# Shaping a minibinder against a FlgM domain protein

An arginine stands beside a stretch of hydrophobic helix surface, offering a binder both a positive charge and a long stem to pack against. It belongs to the target, an anti-sigma-28 factor FlgM C-terminal domain-containing protein from Ignatzschineriaceae.

Target sequence: MDVEGEAYKIKRENLINLAKNSGLDPKKSEIVIDAMIDIIKSRLGALSGGKYVISENTAVMIKNKINENIGLLY

Starting minibinder, 74 residues: MSFEELLRIRLEEFAKSNPVLRDPAYKEFFEEIVEEFMIKLAKILGKSSSKAQINFTTKIVKVLFGDGDDEEIN

The two are predicted to dock like this:
């Protein structure tokens, strides 16, 4: 993870290896990652539902970026 | 300081350094997610705190809400 030089893309495996190398339980670490993803997915639609004062363009940009990032941690 | 207080400080520092999170609506969305995440973390991890757990959890948030430098792994 910390060896290759250019645009780093941190994936689930990289986070789990970080957890292991830090002395954390990898099974609990997977559960923590999954919990965060589930929370975000459950709330992502609210960006378009009128709860927030936000432009349509900004809401689409945020949703697209977050969905891309979630894809790294599947 | 408690695990929760330390983690909140780390996430506030991240939000401050992330220009997209200066948008008030996105900041509000982020804060609501963080609140629900804190509740889930307490259930998963209990009351124990460690620097390693704070670093790992902060890294998850940075990957999911990261700006610009984290491309998809296509």
């Amino acid at each position: 993870m910390d060896v290759e030089g250019e645009a780093y893309k941190i994936k689930r495996e990289n986070l789990i290896n970080l957890a292991k190398n830090s002395g954390l339980d990898p099974k609990k670490s997977e559960i923590v990652i999954d919990a965060m993803i589930d929370i975000i997915k459950s709330r992502l639609g609210a960006l378009s539902g009128g709860k927030y004062v936000i432009s349509e363009n900004t809401a689409v940009m945020i949703k697209n970026k977050i969905n891309e990032n979630i894809g790294l941690l599947y | 300081m408690s695990f929760e207080e330390l983690l909140r400080i780390r996430l506030e520092e991240f939000a401050k350094s992330n220009p997209v999170l200066r948008d008030p609506a996105y900041k509000e969305f982020f804060e609501e997610i963080v609140e629900e995440f804190m509740i889930k973390l307490a259930k998963i991890l209990g009351k124990s705190s460690s620097k390693a757990q704070i670093n790992f959890t902060t890294k998850i948030v940075k990957v999911l809400f990261g700006d610009g430098d984290d491309e998809e792994i296509n």

Every structure and outcome here comes from computation, with nothing measured in a laboratory. Each design makes several replacements in the parent, the best binder so far, so explanations are inferences.

## E36R/A52E/E71K

Binder Glu36 touches target Ile39 and forms a salt bridge with Arg43, Ala52 meets target Leu24, and Glu71 has no steady partner. What happens when all three change charge?

The ranking hardly moves, and the parent stays. Arg36 lies against target Ile39 and Arg43 despite the like charge, while Glu52 meets target Ser22. The bridge may be dispensable.

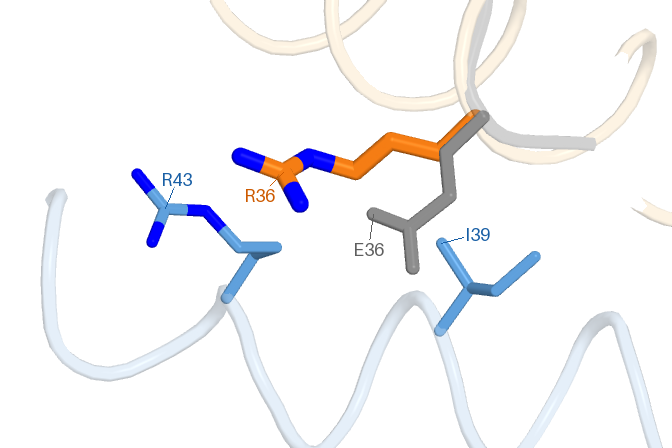
E36R beside target Ile39 and Arg43, with the old side chain gray, the new one orange and target residues blue. Only one of the repeated predictions is pictured each time, with dashes for its possible hydrogen bonds; the text counts only contacts that most of the models share.

## F37L/A52M/E71M

Binder Phe37 covers target Val32, Met36 and Ile39. Can leucine stand in, with methionines at 52 and 71?

This design ranks lower. Leu37 misses target Val32, Met52 meets target Ser22, and Met71 only grazes the surface. Leucine may be too small to span the patch.

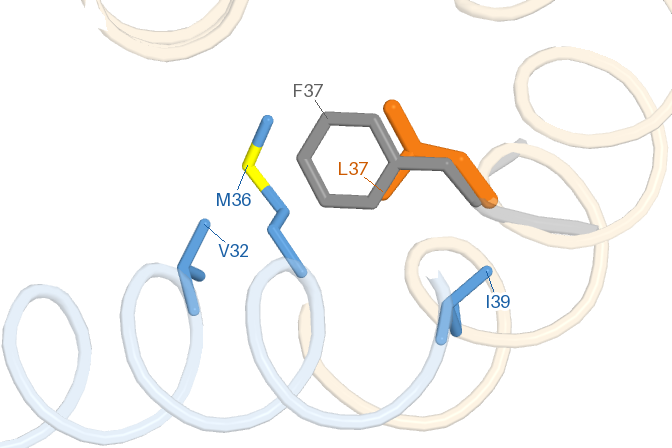
F37L with target Val32, Met36 and Ile39.

## E32D/V63Y/I73W

Binder Glu32 pairs with target Arg43 and Lys51 and hydrogen-bonds to Tyr52. Val63 contacts target Ile10, Asn69 and Leu73, while Ile73 is unengaged. How do a shorter acid and two aromatics fare?

Predicted affinity falls. Both rings find partners, but Asp32 lacks the bridge to target Arg43, and the binder loses some packing on target Val32 and Met36. Those losses may outweigh the gains.

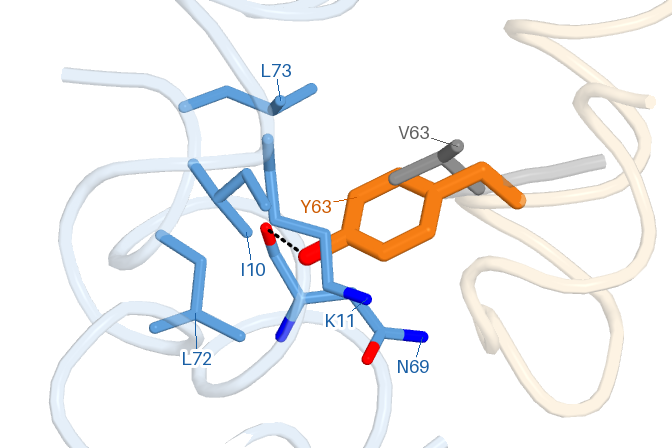
V63Y with target Ile10, Lys11, Asn69, Leu72 and Leu73.

## E28M/I60Y/F65A

Binder Glu28 rests on target Tyr52, Ile60 on target Ile33 and Met36, and Phe65 on target Ile40 and Ile66. What if 28 turns nonpolar, 60 gains a ring and 65 loses one?

The design ranks far lower and cannot be placed reliably, so contacts offer no explanation. Crowding at 60 or a cavity at 65 is plausible.

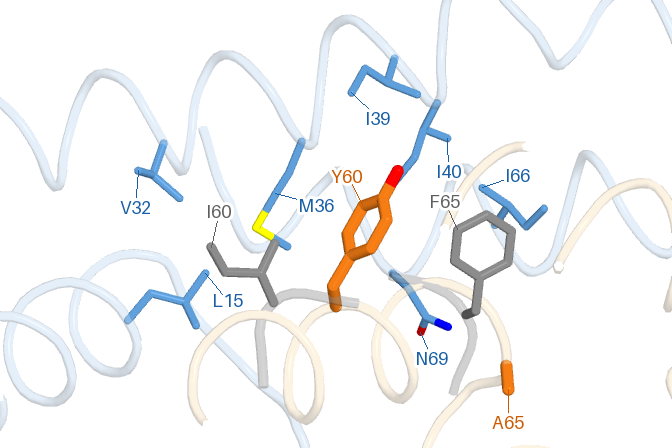
I60Y/F65A with target residues including Met36, Ile40 and Ile66.

## E32Q/Q53F/F56N

Binder Phe56 nestles among target Leu15, Ala19, Leu24, Ser29 and Ile33, and Gln53 also touches Leu24. Can the ring move to 53 while Glu32 gives up its charge?

The design comes out behind in the prediction. Asn56 hydrogen-bonds to target Ser29 but leaves Leu15 and Ile33, and Gln32 makes no salt bridges. Phe53, against target Leu24 and Lys28, apparently cannot compensate.

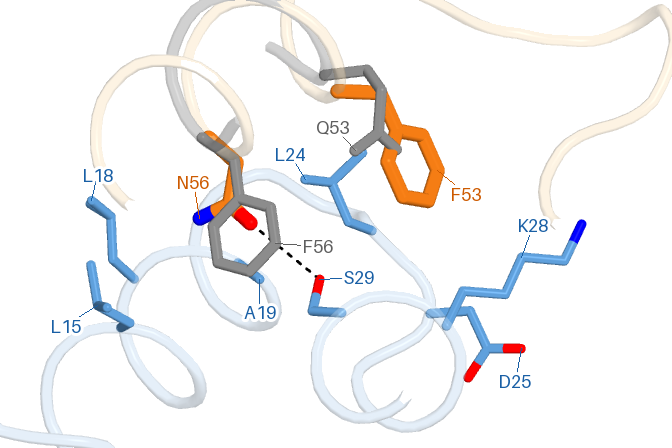
F56N/Q53F with target residues including Leu15, Leu24, Lys28 and Ser29.

## F29V/I44L/S50I

Binder Phe29 reaches target Arg43, Leu44, Leu47 and Tyr52. Ile44 lies on target Ile31 and Val32, and Ser50 brushes target Leu24. Do branched hydrophobic replacements suit these spots?

Predicted affinity falls sharply. Val29 loses target Arg43 and Leu44, whereas binder Leu44 keeps its position's partners and Ile50 has none. The missing ring is the likeliest cause.

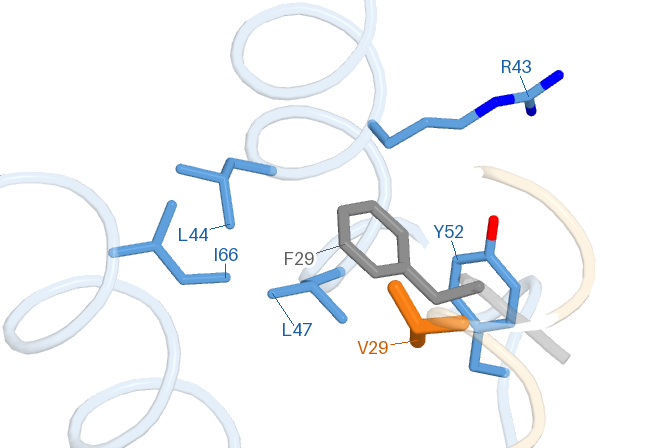
F29V with target Arg43, Leu44, Leu47, Tyr52 and Ile66.

## E32N/F56S/D70W

Binder Asp70 only skims target Tyr8. What does tryptophan do there when salt-bridging Glu32 and well-packed Phe56 become small and neutral?

This is expected to be a much weaker binder. No dependable arrangement emerges for reading contacts, though serine probably leaves the hydrophobic site at 56 unfilled.

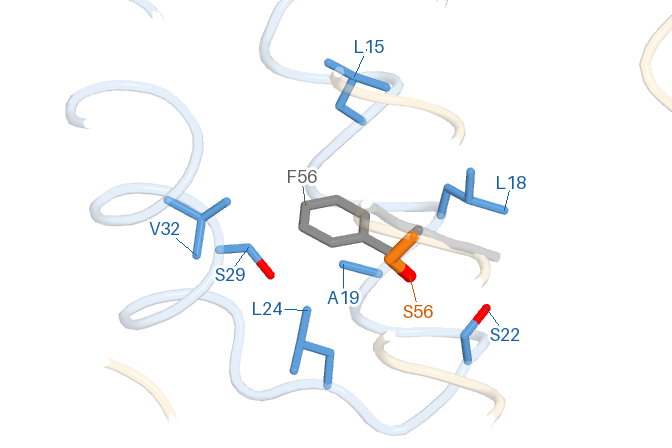
F56S with target residues including Leu15, Ala19 and Leu24.

## Y26L/Q53I/K59F

Binder Tyr26 leans on target Ile62 and Ile66, Gln53 on target Leu24, and Lys59 on target Leu15. How does a more hydrophobic trio compare?

It ranks below the parent. Leu26 trades target Ile66 for Ile54, Ile53 nearly loses contact, and Phe59 adds target Leu18. Shape seems to matter beyond hydrophobicity alone.

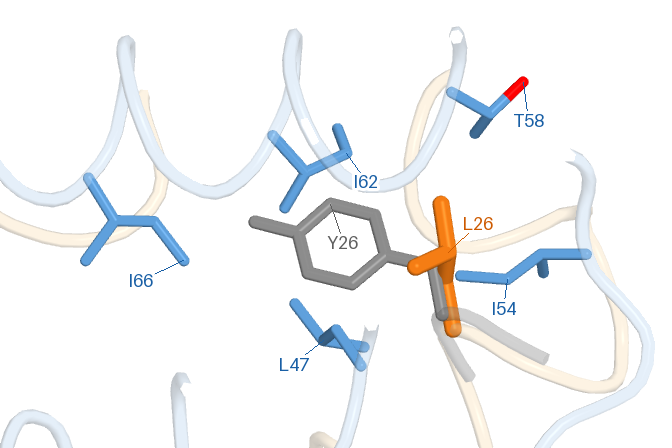
Y26L with target residues including Ile54, Ile62 and Ile66.

## E28N/E32A/I73Y

Binder Glu28 and Glu32 both contact target Tyr52. What follows from removing their charges and making the unengaged Ile73 a tyrosine?

A weaker binder is predicted. Asn28 still meets target Tyr52, but Ala32 scarcely does, and Tyr73 finds no steady partner. Losing the polar bonds at 32 probably contributes.

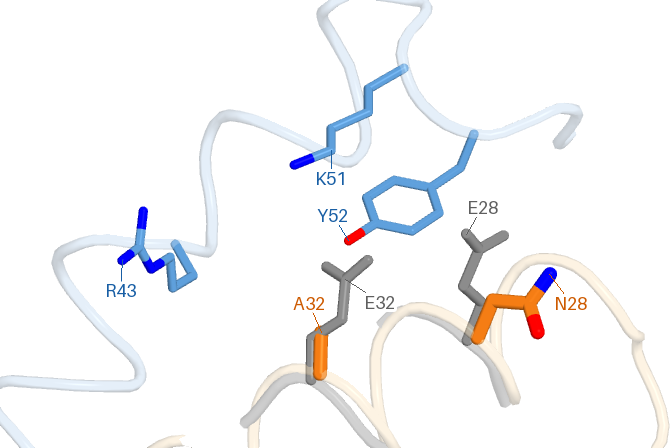
E32A/E28N with target Arg43, Lys51 and Tyr52.

## E28R/K59V/D69H

Binder Glu28 touches target Tyr52, Lys59 touches target Leu15, and Asp69 grazes target Tyr8. Does altering these charges matter?

The design ranks about level, so the parent is kept. Arg28 stays on target Tyr52, Val59 shifts to target Leu18, and His69 meets target Ala7 and Lys9. These positions seem tolerant, unless their effects cancel.

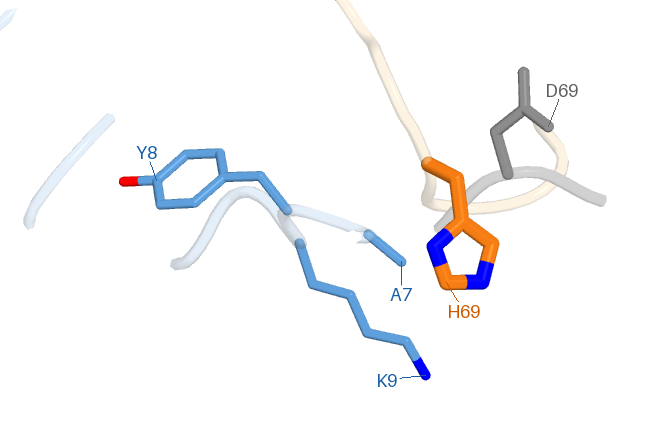
D69H with target Ala7, Tyr8 and Lys9.

## L41F/F65L/E71D

Binder Leu41 contacts target Val32, and Phe65 contacts target Ile40 and Ile66. Can they exchange side chains while the unpartnered Glu71 shortens?

The design comes out far behind in the prediction. Yet both swapped positions keep their partners, and Asp71 gains target Tyr8. The contacts do not explain the drop, although the earlier design lacking Phe65 also ranks far lower.

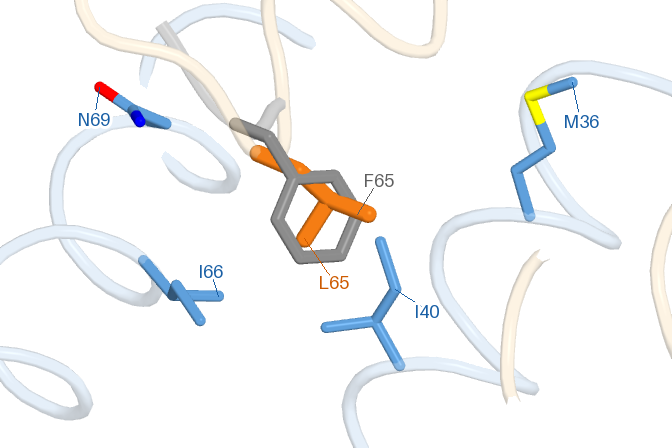
F65L with target Met36, Ile40, Ile66 and Asn69.

## F29I/I44V/G68N

Binder Gly68 lightly touches target Lys65. What if it becomes asparagine, while Phe29, beside target Arg43, and Ile44, beside target Val32, both shrink?

Predicted affinity falls. Asn68 hydrogen-bonds to the backbone of target Ile10, but Val44 loses target Val32. Ile29, like valine before it, misses target Arg43 and Leu44, again suggesting that the ring's reach matters.

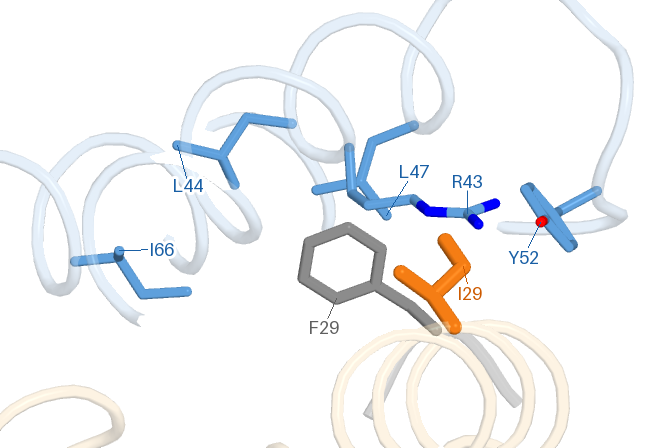
F29I with target Arg43, Leu44, Leu47, Tyr52 and Ile66.

## K40R/D70R/I73L

Binder Lys40 lies on target Ile39, Asp70 skims target Tyr8, and Ile73 has no steady contact. What do two arginines and a leucine bring?

This design ranks higher and becomes the parent. Arg40 keeps target Ile39, Arg70 settles against target Tyr8, and binder Leu73 and Glu71 both meet target Ile10. A better-seated binder tail may explain the gain, though no replacement is tested alone.

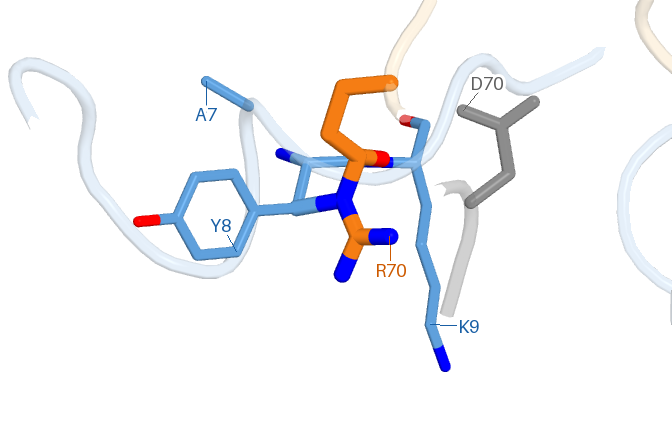
D70R with target Ala7, Tyr8 and Lys9, the old binder overlaid on the new pose.

## Y26V/I33T/Q53H

Binder Ile33 sits against target Met36, Ile39 and Ile40. How does threonine fare there, with valine replacing Tyr26 by target Ile66 and histidine replacing Gln53 by target Leu24?

The result ranks lower than the new parent. Thr33 leaves its hydrophobic partners and hydrogen-bonds to target Arg43, Val26 loses target Ile66, and His53 keeps target Leu24. The new bond seems a poor trade for packing.

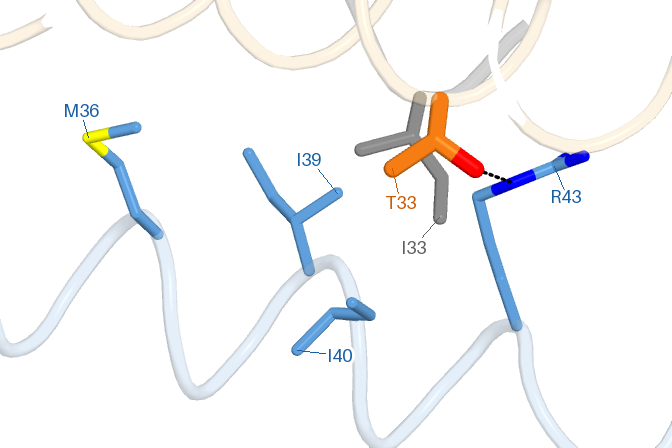
I33T with target Met36, Ile39, Ile40 and Arg43.

## A25G/E28R/E36L

Binder Ala25 touches target Ile54, Glu28 touches target Tyr52, and Glu36 bridges to target Arg43. What happens without the methyl group and both acids?

Predicted affinity rises, and all three replacements carry forward. Leu36 lies along target Ile39 and Arg43, Arg28 hydrogen-bonds to the backbone of target Lys51, and Gly25 makes only glancing contact. As E36R also suggests, packing on the arginine's stem may substitute for pairing with its charge.

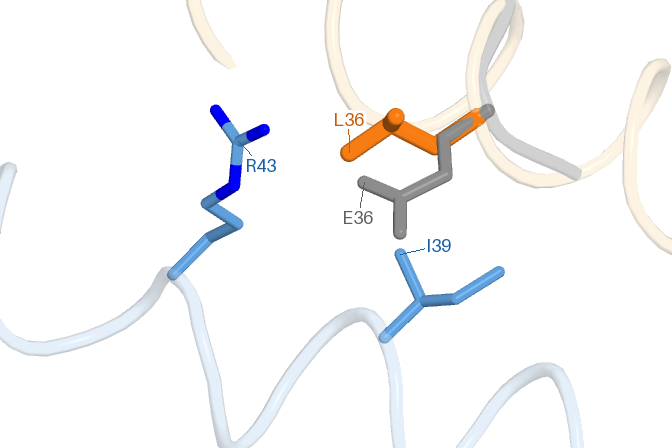
E36L with target Ile39 and Arg43.

## I33T/F37M/F56L

Binder Ile33 and Phe37 share target Met36 and Ile39, while Phe56 fills the site around target Ala19. Can threonine, methionine and leucine take over?

The design comes out behind in the prediction. Thr33 again bonds to target Arg43, Met37 misses target Val32, and Leu56 keeps only target Leu15 and Leu24. Thinner hydrophobic coverage is the likely cost.

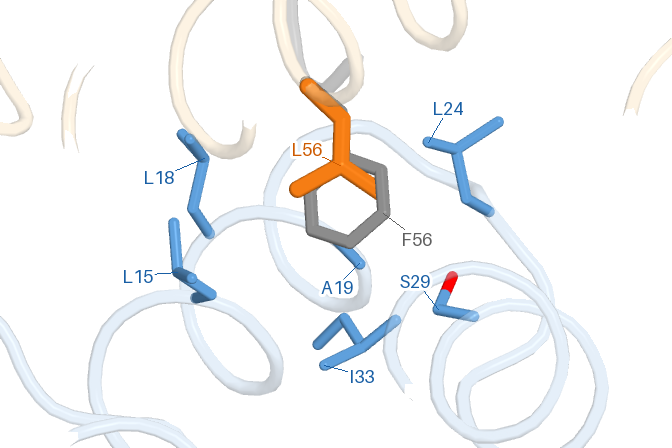
F56L with target residues including Leu15, Ala19, Leu24 and Ile33.

## K40R/D70R/I73L with A25G/E28R/E36L

The best design combines these two sets of replacements and ranks higher than the start.

Final sequence: MSFEELLRIRLEEFAKSNPVLRDPGYKRFFEEIVELFMIRLAKILGKSSSKAQINFTTKIVKVLFGDGDREELN

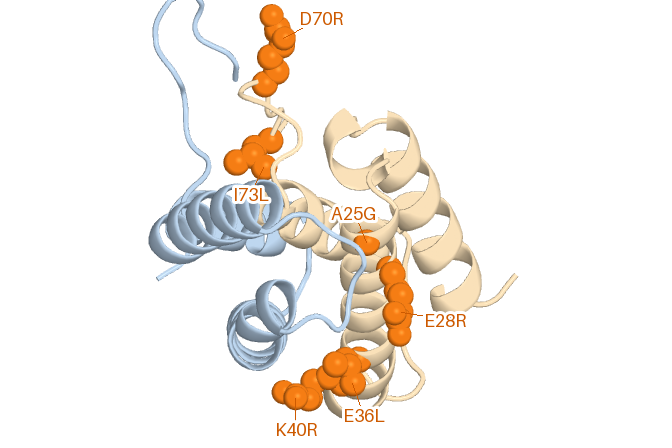
The final complex, with the target pale blue, the binder pale orange and side chains that differ from the start as orange spheres.

The predictions favor a hydrophobic face on the binder's second and third helices: phenylalanines at 29, 37, 56 and 65, tyrosine at 26, and aliphatic side chains at 33, 60, 63 and 64. Beside it, they favor Glu32 facing target Lys51 and Tyr52. Every design replacing that glutamate ranks lower, though always with other changes present.

The edges allow more freedom. The favored combination has leucine at 36 against target Arg43, arginines at 28 and 40, and a tail whose Arg70 and Leu73 reach target Tyr8 and Ile10. The predictions argue against shrinking the aromatic anchors, putting polar side chains at 33 or 56, or giving up central packing for extra contacts at the rim.